# Side-chain edits in a minibinder against human Cadherin-15

The binder covers an exposed strand edge on a cadherin domain of human Cadherin-15, together with neighbouring loops and part of a helix. It has 67 residues, and its third strand runs alongside the target strand. All structures and outcomes described here are computed predictions, and none comes from an experiment.

Target sequence: VLAPPPPGSLCSEPHQGPGLLLGATDEDLPPHGAPFHFQLSPRLPELGRNWSLSQVNVSHARLRPRHQVPEGLHRLSLLLRDSGQPPQQREQPLNVTVCRCGKDGVCLP

Starting binder: MSKKKFKLEIKSEIKKNAYGFPEWHGTIYLNGKVVYIMNEDDEENIKENIKAFKKLFKEIKKELKKQ

Backbone model:
């Protein structure tokens, strides 16, 4: 499952800030199921047109917009899969707040 | 005299992702077990991620040889 993200703001312009770091843990399963695979929910194919999700290590991924996206709340959904035997997966909702950022990659008021 | 052996492997490939875009995948195995992964489908980041992943592989190799 996803760890709770920090209060997650993303810059409206791609690559303007660090993106949103997402972590997964498998606290409910006695052999832990790393590596965890993150993907945007395939039930909503438009997500992949607007959002990039990159795996950064065995338990973390980073979310970025592919192009400028509107400010405000965006409701995404992720598919998380572990590497257990058998593999387990779940759909996880993810709400992201998009802001305009300054040169430092920080949200403007 | 003890001889330490390890099998460290790196895999780097680009394949089409679920949205039809090229996506880079990097994997490092130690003795057949996955110990690091990365992927990237943003074209602006692929080159730098490949470079960083190969640097990581070299650093792991150096560290294992010290032991």
């Amino acid at each position: 499952v996803l760890a709770p993200p920090p209060p997650g703001s993303l810059c409206s312009e791609p690559h303007q800030g660090p993106g949103l770091l997402l972590g997964a843990t498998d606290e409910d399963l006695p052999p832990h199921g790393a590596p965890f695979h993150f993907q945007l929910s395939p039930r909503l194919p438009e997500l992949g047109r607007n959002w990039s999700l990159s795996q950064v290590n065995v338990s973390h991924a980073r979310l970025r917009p592919r192009h400028q996206v509107p400010e405000g709340l965006h409701r995404l959904s992720l598919l998380l899969r572990d590497s257990g035997q058998p593999p387990q997966q779940r759909e996880q909702p993810l709400n992201v707040t998009v802001c305009r950022c300054g040169k430092d990659g920080v949200c403007l008021p | 005299m003890s001889k330490k052996k390890f099998k460290l492997e790196i895999k780097s490939e680009i394949k089409k992702n679920a949205y039809g875009f090229p996506e880079w995948h990097g994997t490092i195995y130690l003795n057949g077990k996955v110990v690091y992964i990365m992927n990237e489908d943003d074209e602006e980041n692929i080159k730098e991620n490949i470079k960083a992943f190969k640097k990581l592989f070299k650093e792991i190799k150096k560290e294992l040889k010290k032991q």

Each candidate is made from the best design so far, called the parent, and is compared with it.

1. Tyr19Lys is expected to reduce affinity sharply. In the parent, this loop tyrosine rests against target Gly48, whereas the lysine candidate has no reliable predicted placement. Target Arg49 and Arg66 lie nearby, so repulsion of the added positive charge is a plausible cause. The starting design remains the parent.

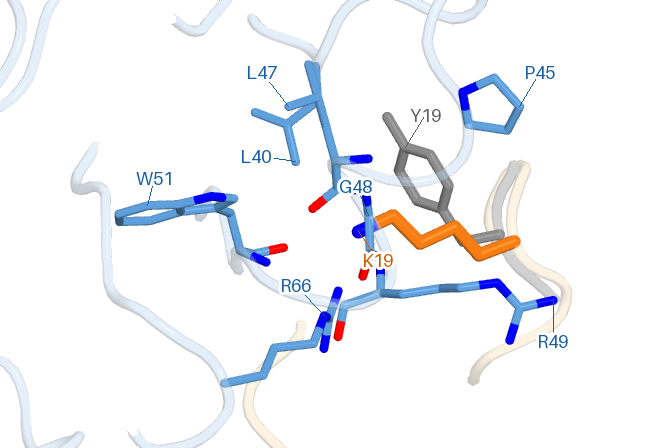
Tyr19Lys is overlaid on the parent's pose, with the old side chain in gray, the new one in orange and target residues, including Gly48, Arg49 and Arg66, in blue. These views use one predicted model apiece and draw its polar contacts as dashes; a bond that most other predictions lack is treated as absent in the text.

2. With Ile37Ser, a large loss of affinity is expected, and the edit is dropped. The isoleucine, on the third strand, lies against target Pro35, Gln55 and Val58. With serine, the binder cannot be positioned with confidence. A small polar side chain probably covers this largely nonpolar patch poorly, and it also favours strand structure less.

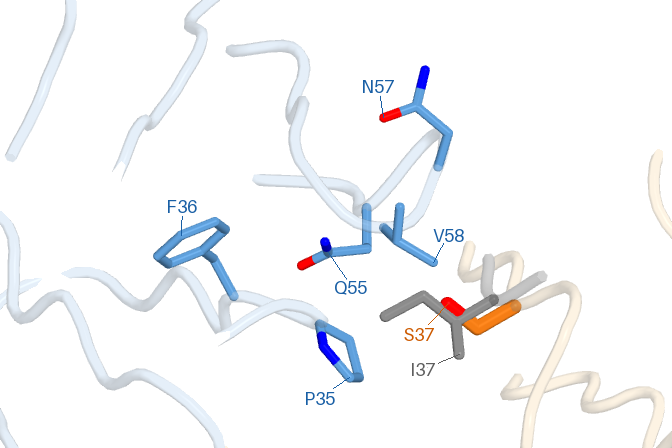
Ile37Ser is overlaid on the parent's pose near target Pro35, Gln55 and Val58.

3. Tyr19Met and Val35Ser together are expected to reduce affinity, and neither is kept. Before the edits, binder Tyr19 meets target Gly48, and Val35 on the third strand only grazes target Val58. Afterwards, the arrangement of the complex is uncertain. Losing a β-branched valine may loosen the strand, but the effects of the two edits cannot be separated.

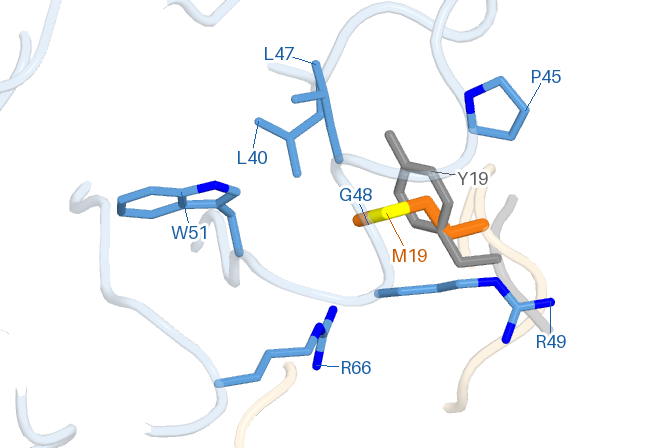
Tyr19Met is overlaid on the parent's pose near target Pro45, Gly48 and Arg49.

4. The pair Tyr36His and Glu40Ala is expected to enhance affinity greatly. Both sit on the third strand. Tyr36 hardly reaches target Val58, whereas histidine settles against target Asn57. Alanine gives up the glutamate's hydrogen bond to target Ser54, but binder Asn45 now bonds to that serine, and binder Asp41 gains a backbone hydrogen bond with target Arg66. The strand may sit more snugly, although neither edit can be credited alone. Both are carried forward.

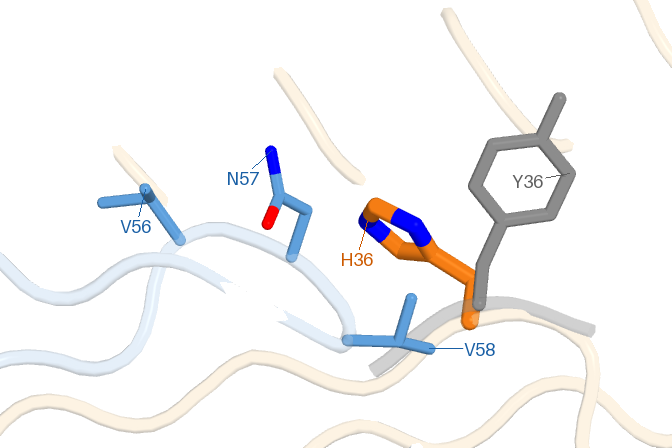
Tyr36His is shown with target Val56, Asn57 and Val58.

5. Glu13Tyr is expected to enhance affinity and joins the parent. Neither side chain at this first-strand position makes lasting contact with the target, and the hydrogen bond from binder Asn45 to target Ser54 is lost. The contacts do not explain the gain. Tyrosine's preference for strands may help the binder's own fold.

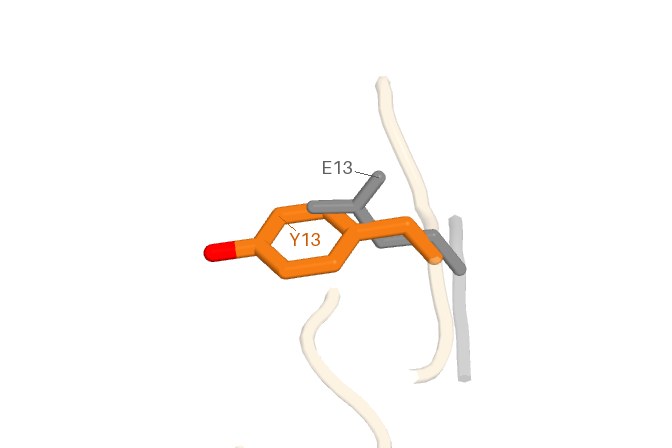
Glu13Tyr is shown with no target residue close enough to draw.

6. Combining Val34Leu with Ile37Tyr leaves expected affinity about the same, so the parent stands. On the third strand, Leu34 touches target Pro35 just as valine does. Tyr37 keeps the contact with target Gln55 but loses those with Pro35 and Val58. A large ring may supply packing that serine cannot, though compensation by Leu34 is also possible.

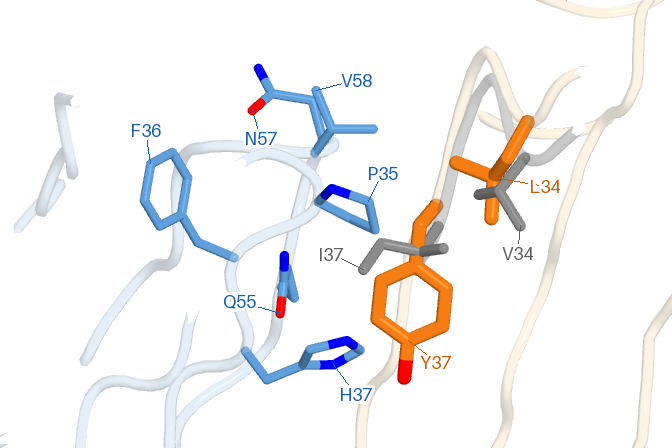
Ile37Tyr and Val34Leu appear with target Pro35, Gln55 and Val58.

7. Little change in affinity is expected from Glu44Thr, which is not adopted. In the binder's helix, glutamate and threonine both lean on target His15. This contact apparently needs neither a long side chain nor a negative charge.

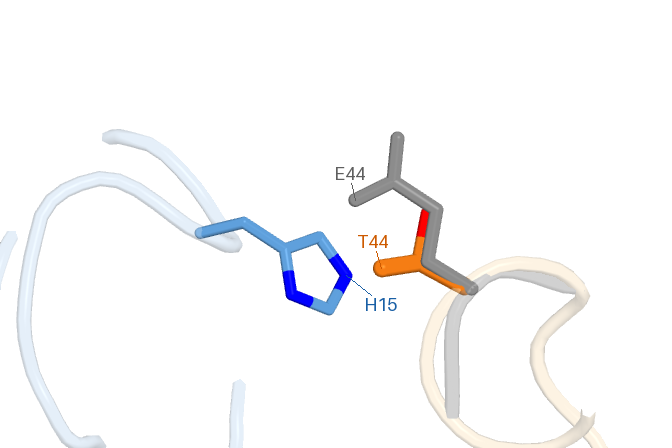
Glu44Thr is shown beside target His15.

8. Asp41Met is expected to reduce affinity severely and is discarded. The aspartate, in the loop after the third strand, forms a hydrogen bond to target Ser52, plus a salt bridge and a backbone hydrogen bond with target Arg66. No dependable complex emerges with methionine. Its uncharged side chain presumably cannot replace the carboxylate in this polar site.

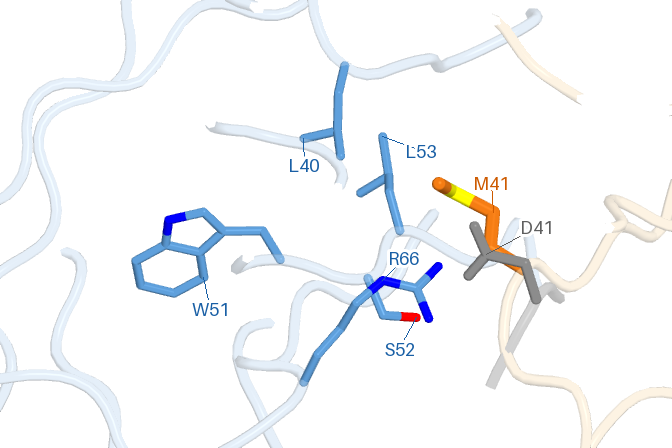
Asp41Met is shown with target Trp51, Ser52 and Arg66.

9. For Asp41Thr, the expected reduction in affinity is large. The binder shifts, and threonine lies against target Pro42 instead of engaging Ser52 and Arg66. Binder Tyr19 also meets Pro42, while binder Asp42 loses its hydrogen bond to target His15 and binder Asn45 leaves target Ser54. Polarity alone seems insufficient, which points to the aspartate's charge and geometry. Asp41 stays.

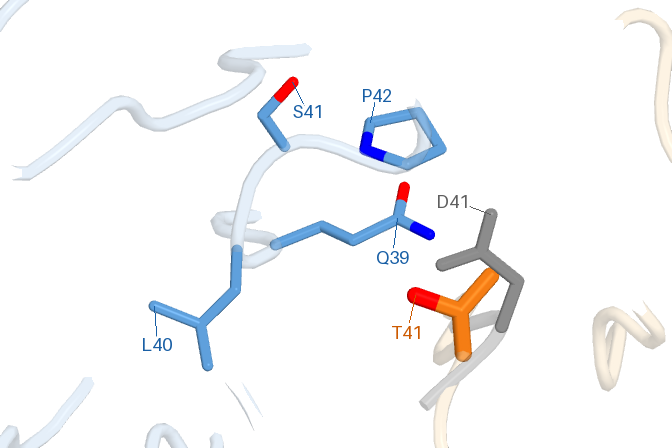
Asp41Thr is shown near target Gln39, Leu40, Ser41 and Pro42, with the parent overlaid on the new pose.

10. Tyr19Ala has no appreciable effect on expected affinity and is not taken forward. The loop tyrosine contacts target Pro45 and Gly48, and alanine retains only Gly48. The ring thus appears dispensable, suggesting that the penalty in candidate 1 comes from what lysine introduces.

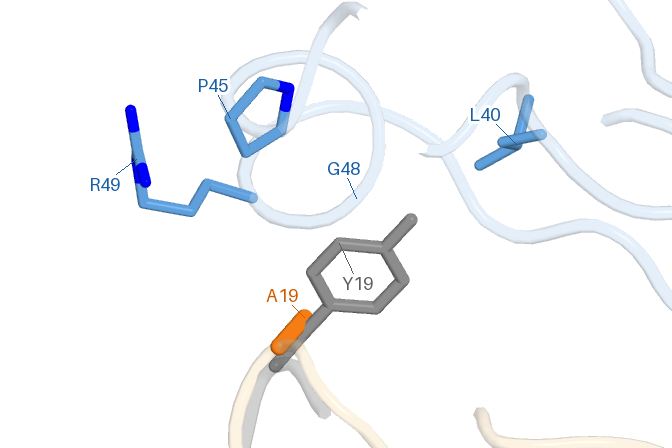
Tyr19Ala appears with target Pro45, Gly48 and Arg49.

11. Together, Phe21Glu and Asn39Tyr are expected to reduce affinity steeply, and both are rejected. In the parent, Phe21 on the second strand lies against target Arg66. Asn39 on the third strand packs against target Gln55, pairs with its backbone and makes further hydrogen bonds with Ser54 and Gln55. The candidate has no trustworthy placement. Lost aromatic packing, crowding of the paired strands by tyrosine, or both could be responsible.

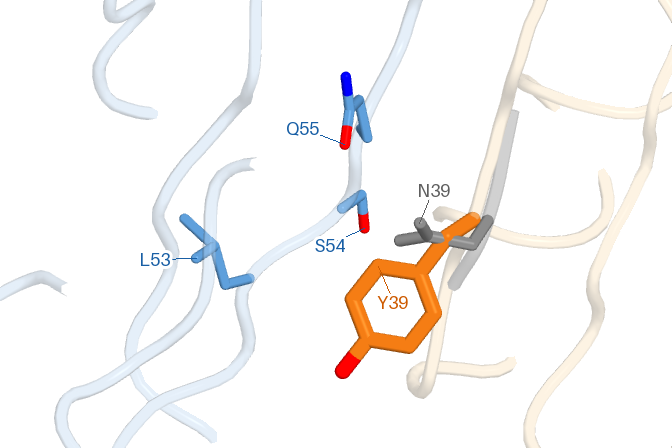
Asn39Tyr is shown with target Leu53, Ser54 and Gln55.

12. Asn45Asp is expected to enhance affinity. In the binder's helix, asparagine rests on target Ser54, whereas aspartate contacts target Arg64 and forms a salt bridge with it. Binder Asp42 also gains packing against target His15. Because the side chain hardly changes in size, the new charge pairing is the likely benefit. This candidate becomes the parent.

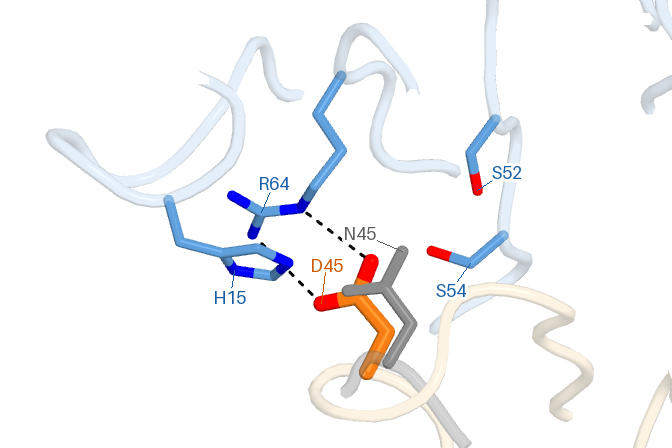
Asn45Asp appears with target His15, Ser54 and Arg64.

13. Expected affinity holds level with Asn49His, and the parent is retained. This helix asparagine only brushes target Ser54 and Gln55, while histidine hydrogen-bonds to the Gln55 backbone and touches target Val56. The added contacts bring no clear gain, perhaps because burying polar groups has an offsetting cost.

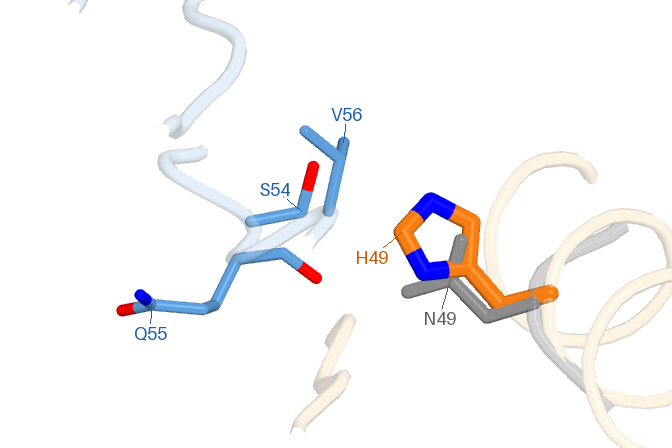
Asn49His is shown with target Ser54, Gln55 and Val56.

14. Ala40Glu is expected to leave affinity essentially unchanged, so alanine stays. The restored glutamate regains its hydrogen bond to target Ser54. Meanwhile, binder Asp45 exchanges its salt bridge with target Arg64 for a hydrogen bond to target His15, and binder Asp42 stops packing against that histidine. These changes may cancel. The result hints that Tyr36His matters more in candidate 4, although the surrounding sequence now differs.

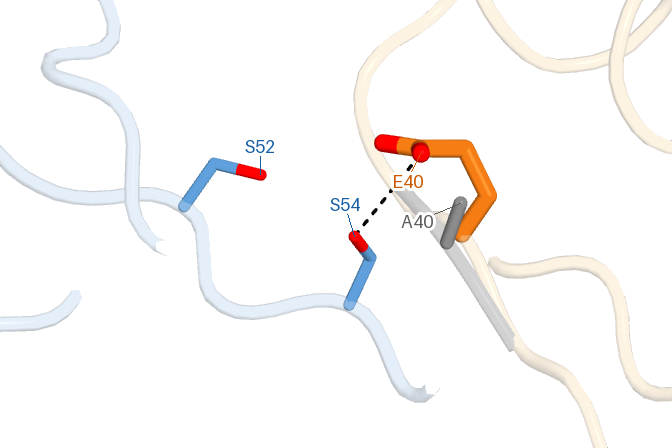
Ala40Glu is shown beside target Ser52 and Ser54.

15. Glu44Lys makes little difference to expected affinity and is set aside. In this parent, the helix glutamate both touches and hydrogen-bonds to target His15, and lysine keeps only the packing. Tolerance of the reversed charge, like that of threonine, suggests that the carboxylate contributes little here.

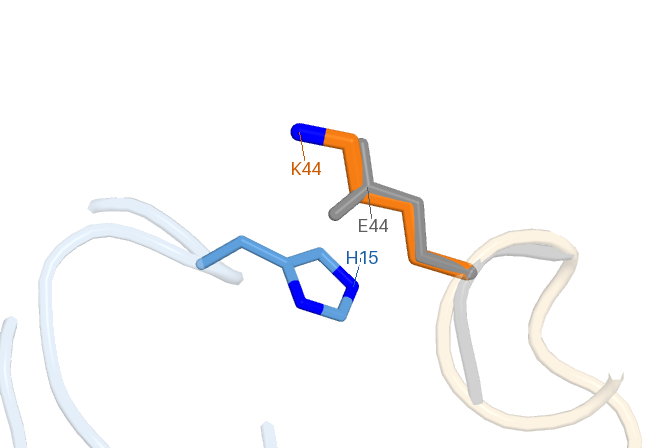
Glu44Lys appears next to target His15.

16. With Ile37Leu, affinity is expected to stay about the same, and isoleucine is kept. Leucine preserves the packing against target Gln55 and Val58 and the backbone pairing with target Asn57. Sufficient nonpolar bulk seems to matter more than where the side chain branches.

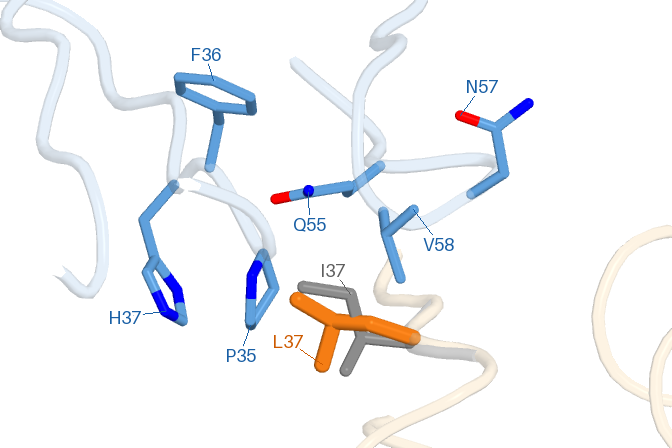
Ile37Leu is shown with target Gln55, Asn57 and Val58.

The best design overall is candidate 12, which carries Glu13Tyr, Tyr36His, Glu40Ala and Asn45Asp. Its expected affinity is far higher than that of the starting binder, and its interface is predicted with confidence.

Final binder: MSKKKFKLEIKSYIKKNAYGFPEWHGTIYLNGKVVHIMNADDEEDIKENIKAFKKLFKEIKKELKKQ

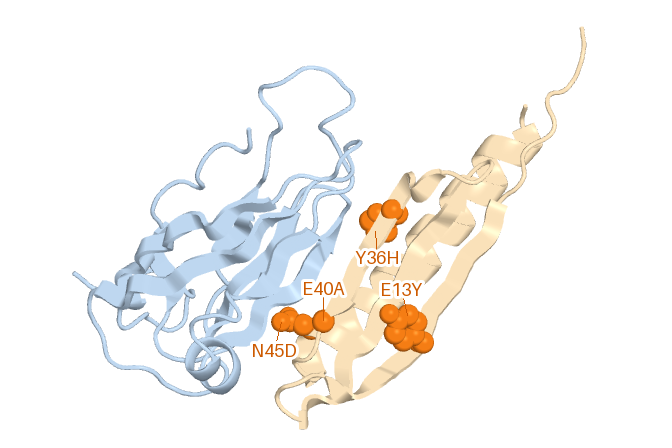
The whole final complex is shown with the target in pale blue, the binder in pale orange and the side chains that differ from the start as orange spheres.

Against this target, the predictions favour a binder strand whose backbone pairs with target Gln55 and Asn57 through positions 39 and 37. Position 37 suits a bulky, mostly nonpolar side chain such as isoleucine or leucine. Around it, binder Val34, His36 and Met38 cover target Pro35, Asn57 and Val56, respectively. The predictions also favour aspartates facing the target's arginines: Asp41 meets Ser52 and Arg66, and Asp45 meets Arg64. Away from the interface, tyrosine is preferred to glutamate at binder position 13.

Binder positions 40, 44 and 49 tolerate the alternatives tried, and position 19 accepts alanine. The edits to avoid are lysine at 19, serine at 37 and removal of the carboxylate at 41. Binder Phe21, Asn39 and Val35 are also best preserved, although the evidence for them comes only from paired edits.